The starting design is a nanobody that meets its target, the dynein light chain tctex-type 1 protein of Tetrahymena thermophila, mainly through its three CDR loops.

Target sequence: MGDTDKEYISEEVQKAIDDSVKQVFGIKDDSSQVTITYNKDKVNLWTQQIIDYTIRGLNKLGKHFKYCVTAILQQTNHAGISVQITAYQDTNTDGSLIQCYEINDIYAIVSVFAMAV

Starting nanobody: QVQLQESGGGLVQAGGSLKLSCTASGLTLDDYYMGWFRQIARKKREFVASISLGGSYTNYLDSVKGRFIISRDDAKNTLYLQMNSLKPEDTAVYYCAAAKGVGGDLELEDVDYWGQGTQVTVSS

Numbering runs sequentially along each chain, without an antibody scheme. Every structure and effect on binding here comes from a prediction model, so each is presumably a fair guess, but none is a measurement.

In CDR1, Asp30 forms salt bridges with target Arg56 and Lys60, and Asp31 also pairs with Lys60. In CDR2, Ser52 and Leu53 lie against target Tyr53, Ser56 hydrogen-bonds to target Asp52, and Tyr57 rests on target Leu45. The CDR3 backbone, from Lys100 to Gly104, hydrogen-bonds to target Gln23, Val24, Lys28 and Gln49. Framework Asp74 pairs with target Arg56, and CDR3 Asp112 with target Lys28. Each mutant is built from, and compared with, the best nanobody so far, called the working design.

What happens with a substitution in each loop: Asp30Asn, Ser56Arg and Gly103Asp?

Prediction: The mutant ranks lower and is set aside. The model cannot place it reliably, so there are no new contacts to read. Asn30 lacks the charge that paired with target Arg56 and Lys60, and Asp103 adds a side chain where the backbone met target Val24, but no single substitution can be blamed.

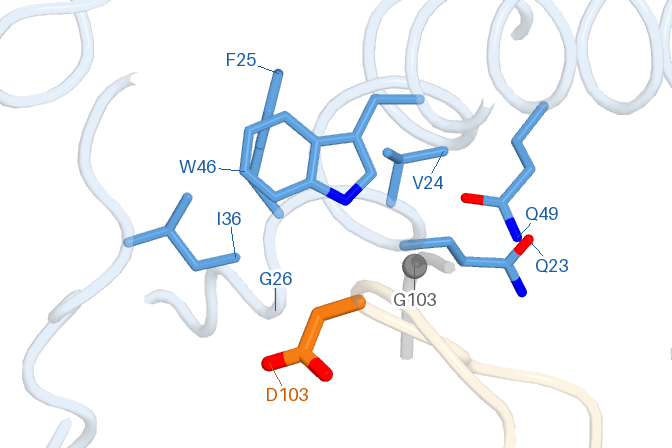
Gly103Asp near target Val24, Phe25 and Trp46, with the old side chain gray, the new one orange and target residues blue. These views use one predicted model apiece and draw its polar contacts as dashes; only those that persist from model to model count as bonds in the text.

What about Thr28Ala in CDR1, Ser56Lys in CDR2 and Gly101Tyr in CDR3?

Prediction: The modelled interface improves, and all three substitutions enter the working design. Lys56 turns a hydrogen bond with target Asp52 into a salt bridge. Where Gly101 offered a backbone hydrogen bond to target Gln23, Tyr101 spreads across Lys22, Gln23, Gly26, Ile27 and Lys28. Binder position 28 makes no lasting contact either way.

Elsewhere, Asp105 gains a salt bridge to target Lys42 and Asp31 a backbone hydrogen bond to Gln23, while Lys100 and Gly103 lose their backbone bonds. The matched charge and the broad ring are both plausible contributors, though neither is tested alone.

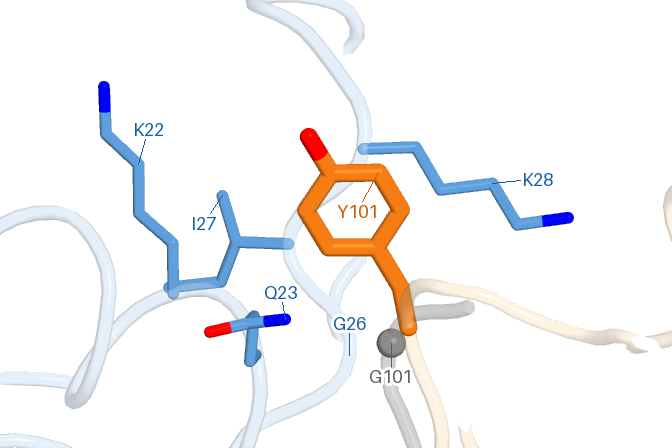
Gly101Tyr with target Lys22, Gln23, Gly26, Ile27 and Lys28.

How does CDR3 respond to Tyr101Trp with Asp105Pro?

Prediction: This mutant ranks far lower. No dependable pose emerges. Tryptophan may be too large for the spot Tyr101 occupies, or proline may distort the loop while removing the charge that paired with target Lys42.

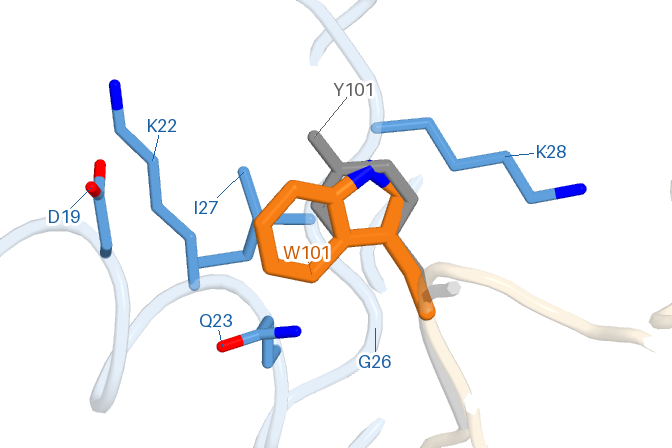
Tyr101Trp, laid onto the earlier design's pose, with target Lys22, Gln23 and Lys28.

What does Tyr57Trp do by itself in CDR2?

Prediction: The predicted effect is positive, and Trp57 is carried forward. In the working design, Tyr57 lies along target Leu45, Gln48, Gln49 and Asp52 and hydrogen-bonds to Asp52. Tryptophan gives up that bond but covers the same residues, while binder Lys56 settles against Asp52 and Lys100 against target Gln23. This substitution earns the credit alone, and a broader ring on this helix face is the likely reason.

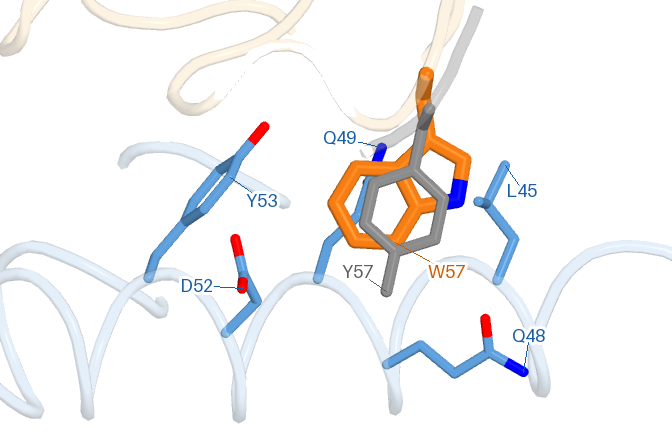
Tyr57Trp with target Leu45, Gln48, Gln49 and Asp52.

Where do Tyr33Ser in CDR1 and Ser52Met in CDR2 take the design?

Prediction: The mutant ranks higher, and both substitutions join the working design. Both positions only graze target Tyr53 before and after, with Met52 also brushing Gln49. Gly103 regains its backbone hydrogen bond with target Val24, while Asp31 and Lys100 lose contacts with Gln23. These small shifts do not clearly explain the gain.

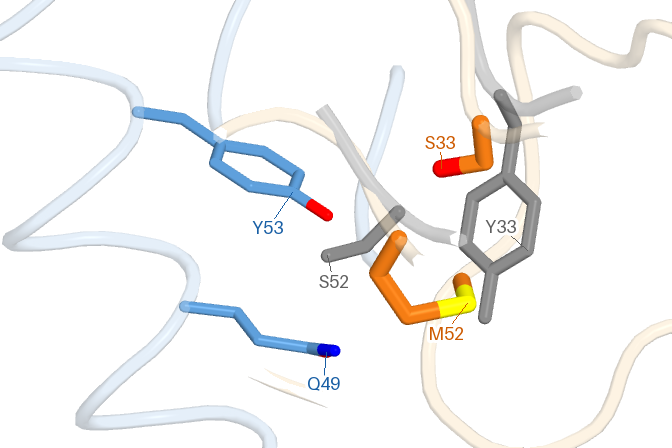
Ser52Met and Tyr33Ser with target Gln49 and Tyr53.

Each of Asp30Glu, Trp57Phe and Asp110Glu keeps its side chain's general character, so what do they do together?

Prediction: The modelled interface deteriorates. Glu30 keeps the backbone hydrogen bond to target Arg56 but loses the salt bridge to Lys60. Phe57 touches the same residues as tryptophan with a smaller ring. In CDR3, Glu110 loses a faint contact with target Lys28, and Tyr101 slips off Lys22. Side-chain length and area may matter even when the chemistry is conserved.

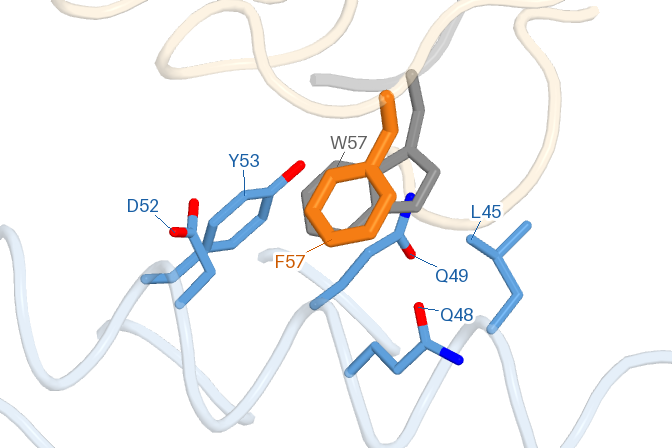
Trp57Phe with target Leu45, Gln48, Gln49 and Asp52.

What comes of Leu53Ile in CDR2 with Gly104Ala in CDR3?

Prediction: The ranking is about the same, and the working design stays. Ile53 keeps leucine's contact with target Tyr53 and also reaches Arg56. Gly104 only skims target Leu45, Trp46 and Gln49, whereas Ala104 rests against Lys42. The added contacts bring no evident benefit.

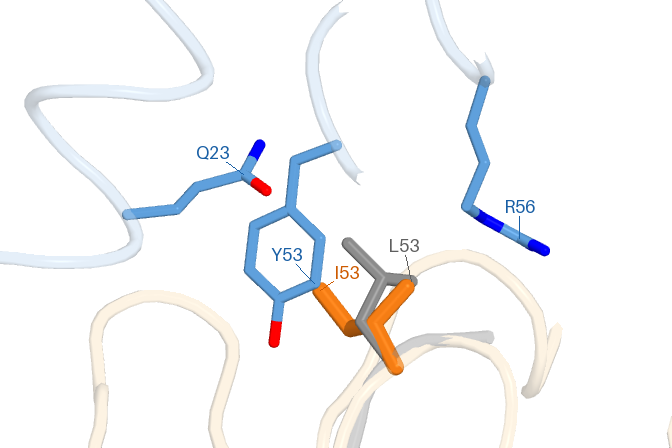
Leu53Ile with target Gln23, Tyr53 and Arg56.

Suppose CDR3 takes two more aromatic rings, through Lys100Tyr and Gly103Tyr?

Prediction: The predicted effect is strongly negative. The model finds no trustworthy placement for this mutant. Lys100 has only a slight contact with target Gln23 to lose, but Gly103 bonds backbone to backbone with Val24. A rigid ring might crowd that close approach, although either tyrosine could be responsible.

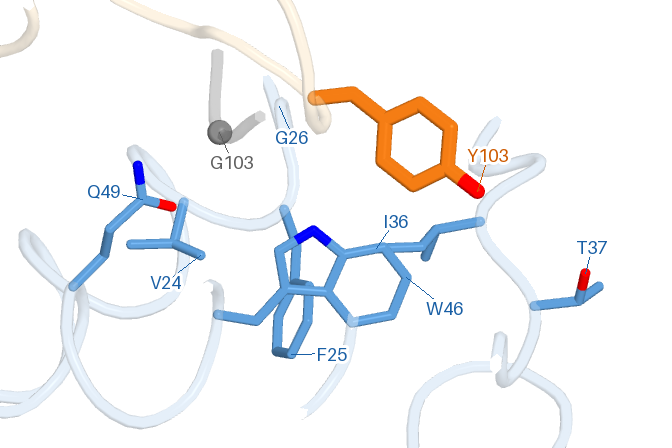
Gly103Tyr with target Val24, Phe25, Ile36 and Trp46.

How do Asp31Glu in CDR1 and Tyr101Leu in CDR3 fare?

Prediction: The modelled interface deteriorates sharply. The salt bridge from position 31 to target Lys60 fades to a marginal contact. Leu101 still meets target Gln23, Gly26 and Lys28, but not Lys22 or Ile27, and binder Asp112 loses its salt bridge to Lys28. Both ends of the site give something up, so the cost may be shared.

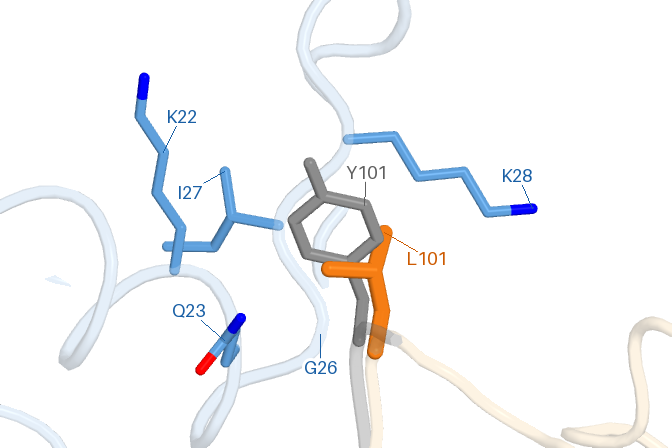
Tyr101Leu with target Lys22, Gln23, Gly26, Ile27 and Lys28.

What follows from Gly103Arg and Asp110Pro, both in CDR3?

Prediction: The predicted effect is roughly neutral, and neither substitution is kept. Arg103 lies against target Phe25 and Gly26, and the backbone bond with Val24 passes to neighbouring Gly104. Pro110 makes no steady contact. Asp105 loses its salt bridge to target Lys42, while Asp30 gains a backbone hydrogen bond to Lys60 and Lys100 meets Gln23. The loop apparently can rearrange around a long, flexible side chain, with gains and losses balancing.

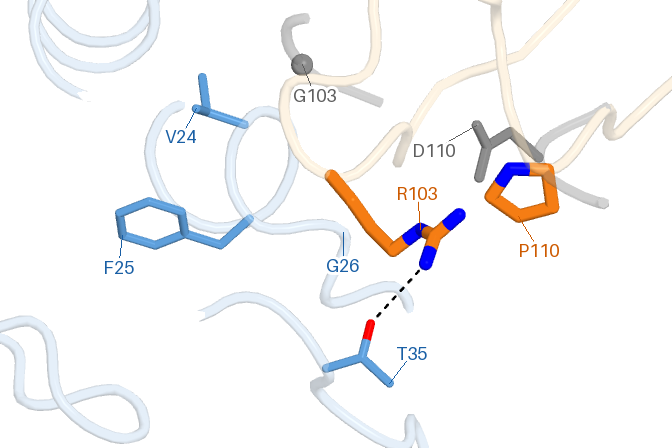
Gly103Arg and Asp110Pro with target Val24, Phe25 and Gly26, the old binder laid onto the new pose.

And Met52Tyr in CDR2, together with Gly103Asn?

Prediction: The mutant ranks much lower. Binder Tyr52 grazes target Tyr53 but loses methionine's light contact with Gln49. Asn103 leans on target Phe25 and Ile36 and gives up the backbone bond with Val24, which this time no neighbour takes over. That loss may matter, but the tyrosine could contribute too.

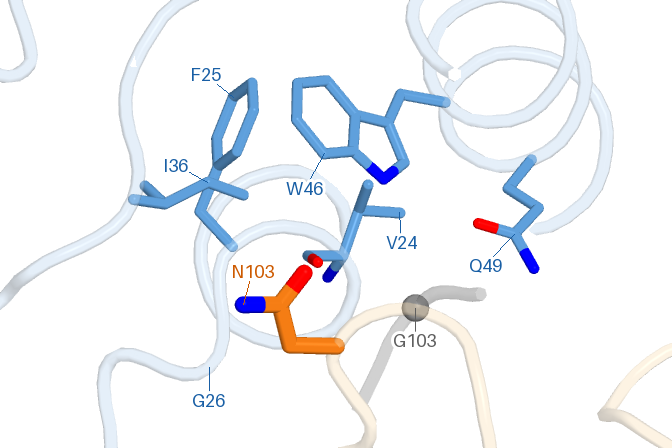
Gly103Asn with target Val24, Phe25 and Ile36.

What is the effect of Leu53Asp in CDR2 alongside Asp110Glu?

Prediction: It is strongly negative. The contacts do not show why: Asp53 still lies against target Tyr53, and adds a backbone hydrogen bond to it, a hydrogen bond to Gln23 and a salt bridge to Arg56. Glu110, like aspartate, only brushes target Lys28. Perhaps shielding a charge from water, where leucine used to sit, costs more than the new bonds repay.

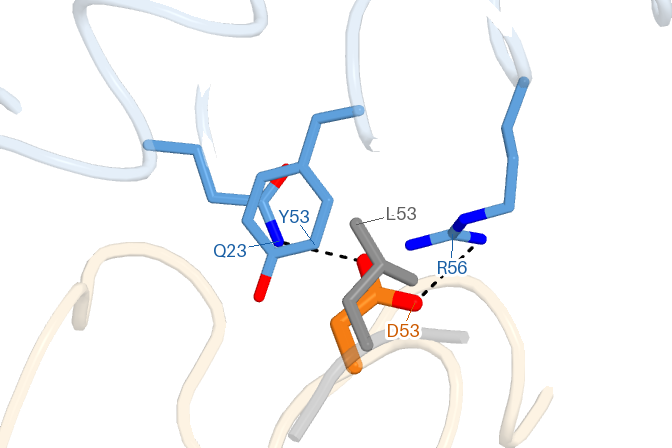
Leu53Asp with target Gln23, Tyr53 and Arg56.

What does Leu53Ile do when it is the only substitution?

Prediction: The ranking is essentially unchanged, so leucine stays. Isoleucine again keeps the contact with target Tyr53 and adds one with Arg56. A nonpolar side chain of this size seems to serve equally well with either branching pattern.

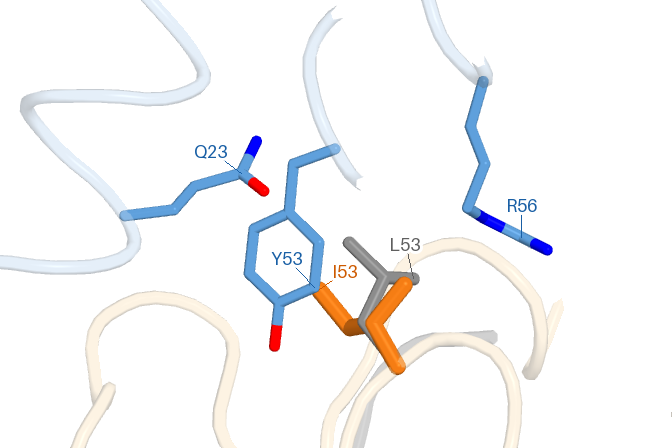
Leu53Ile on its own, with target Gln23, Tyr53 and Arg56.

How does the design take Asp30Ser combined with Tyr101Arg?

Prediction: The modelled interface deteriorates badly. Ser30 loses the salt bridge to target Lys60 and hardly reaches Arg56. Arg101 meets target Lys22, Gly26 and Lys28 and hydrogen-bonds to the Ile27 backbone, but leaves Gln23. Binder Asp105 and Asp112 both lose their salt bridges, though Leu53 and Trp57 gain contacts with target Tyr53. Removing an acid and adding a base probably suits this positively charged surface poorly.

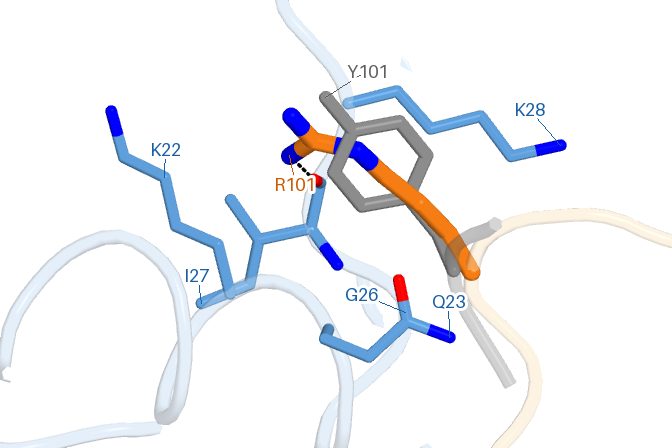
Tyr101Arg with target Lys22, Gly26, Ile27 and Lys28.

What results from Asp30His in CDR1, with Gly54Asp and Trp57Val in CDR2?

Prediction: This mutant ranks far below the working design. Its pose is too uncertain to interpret. His30 lacks the negative charge that paired with target Lys60, valine offers much less surface to the Leu45 helix, and Asp54 adds bulk where glycine skimmed target Arg56. Any of these could contribute.

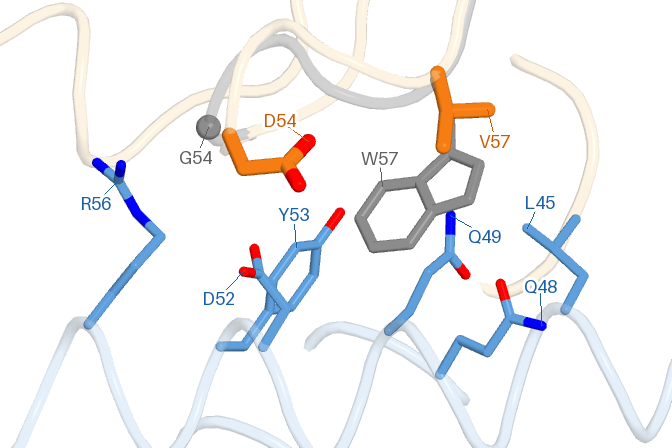
Trp57Val and Gly54Asp, laid onto the earlier design's pose, with target Leu45, Gln49, Asp52 and Arg56.

What about Ser33Asp in CDR1 paired with Leu53Tyr in CDR2?

Prediction: The predicted effect is negative, and large. The model settles on no reliable arrangement. Both positions face target Tyr53, Ser33 lightly and Leu53 closely, so a new charge or a larger ring may be hard to accommodate there.

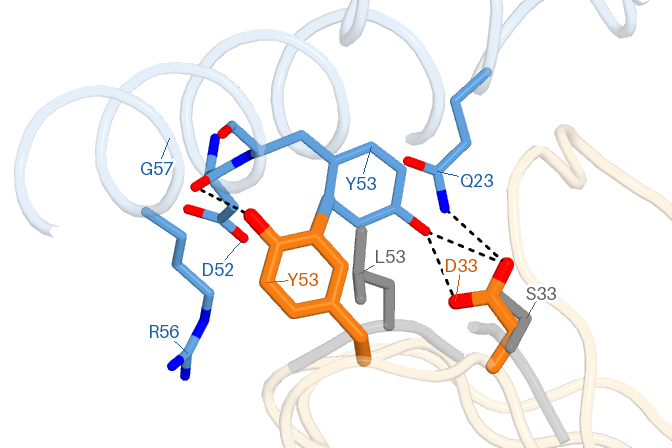
Leu53Tyr and Ser33Asp with target Gln23, Asp52, Tyr53 and Arg56.

The best design overall therefore carries Thr28Ala, Tyr33Ser, Ser52Met, Ser56Lys, Tyr57Trp and Gly101Tyr. It ranks far higher than the start, with moderate confidence in its predicted interface.

Final nanobody: QVQLQESGGGLVQAGGSLKLSCTASGLALDDYSMGWFRQIARKKREFVASIMLGGKWTNYLDSVKGRFIISRDDAKNTLYLQMNSLKPEDTAVYYCAAAKYVGGDLELEDVDYWGQGTQVTVSS

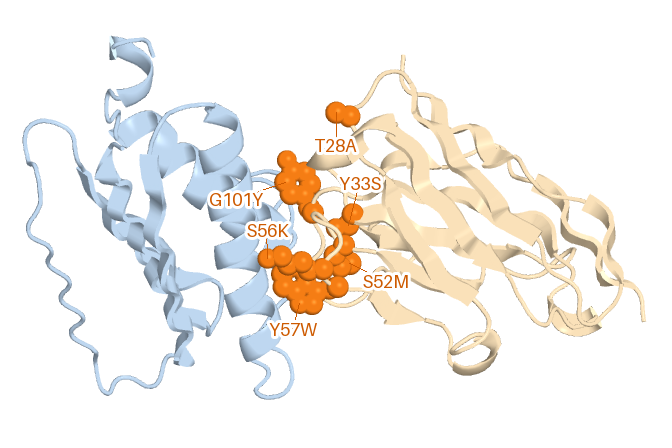
The whole final complex, with the target pale blue, the binder pale orange and side chains that differ from the start as orange spheres.

For this target, the predictions favor two aromatic anchors: binder Trp57 along the helix from Leu45 to Asp52, and binder Tyr101 across Lys22, Gln23 and the Gly26 to Lys28 loop. Around them they favor matched charges, with binder Asp30 and Asp31 facing target Lys60, Asp105 facing Lys42, Asp112 facing Lys28, and binder Lys56 facing target Asp52. Binder position 53 suits leucine or isoleucine against target Tyr53. Val102 and Gly103 supply backbone hydrogen bonds to target Gln23 and Val24, and arginine at 103 is tolerated in the one mutant that carries it.

The predictions argue against shrinking the ring at binder position 57, replacing Tyr101, altering Asp30 or Asp31, placing aspartate or tyrosine at 53, and placing aspartate, asparagine or tyrosine at 103. These cautions all come from mutants with several substitutions, so each is less certain than the isolated predicted gain from Tyr57Trp.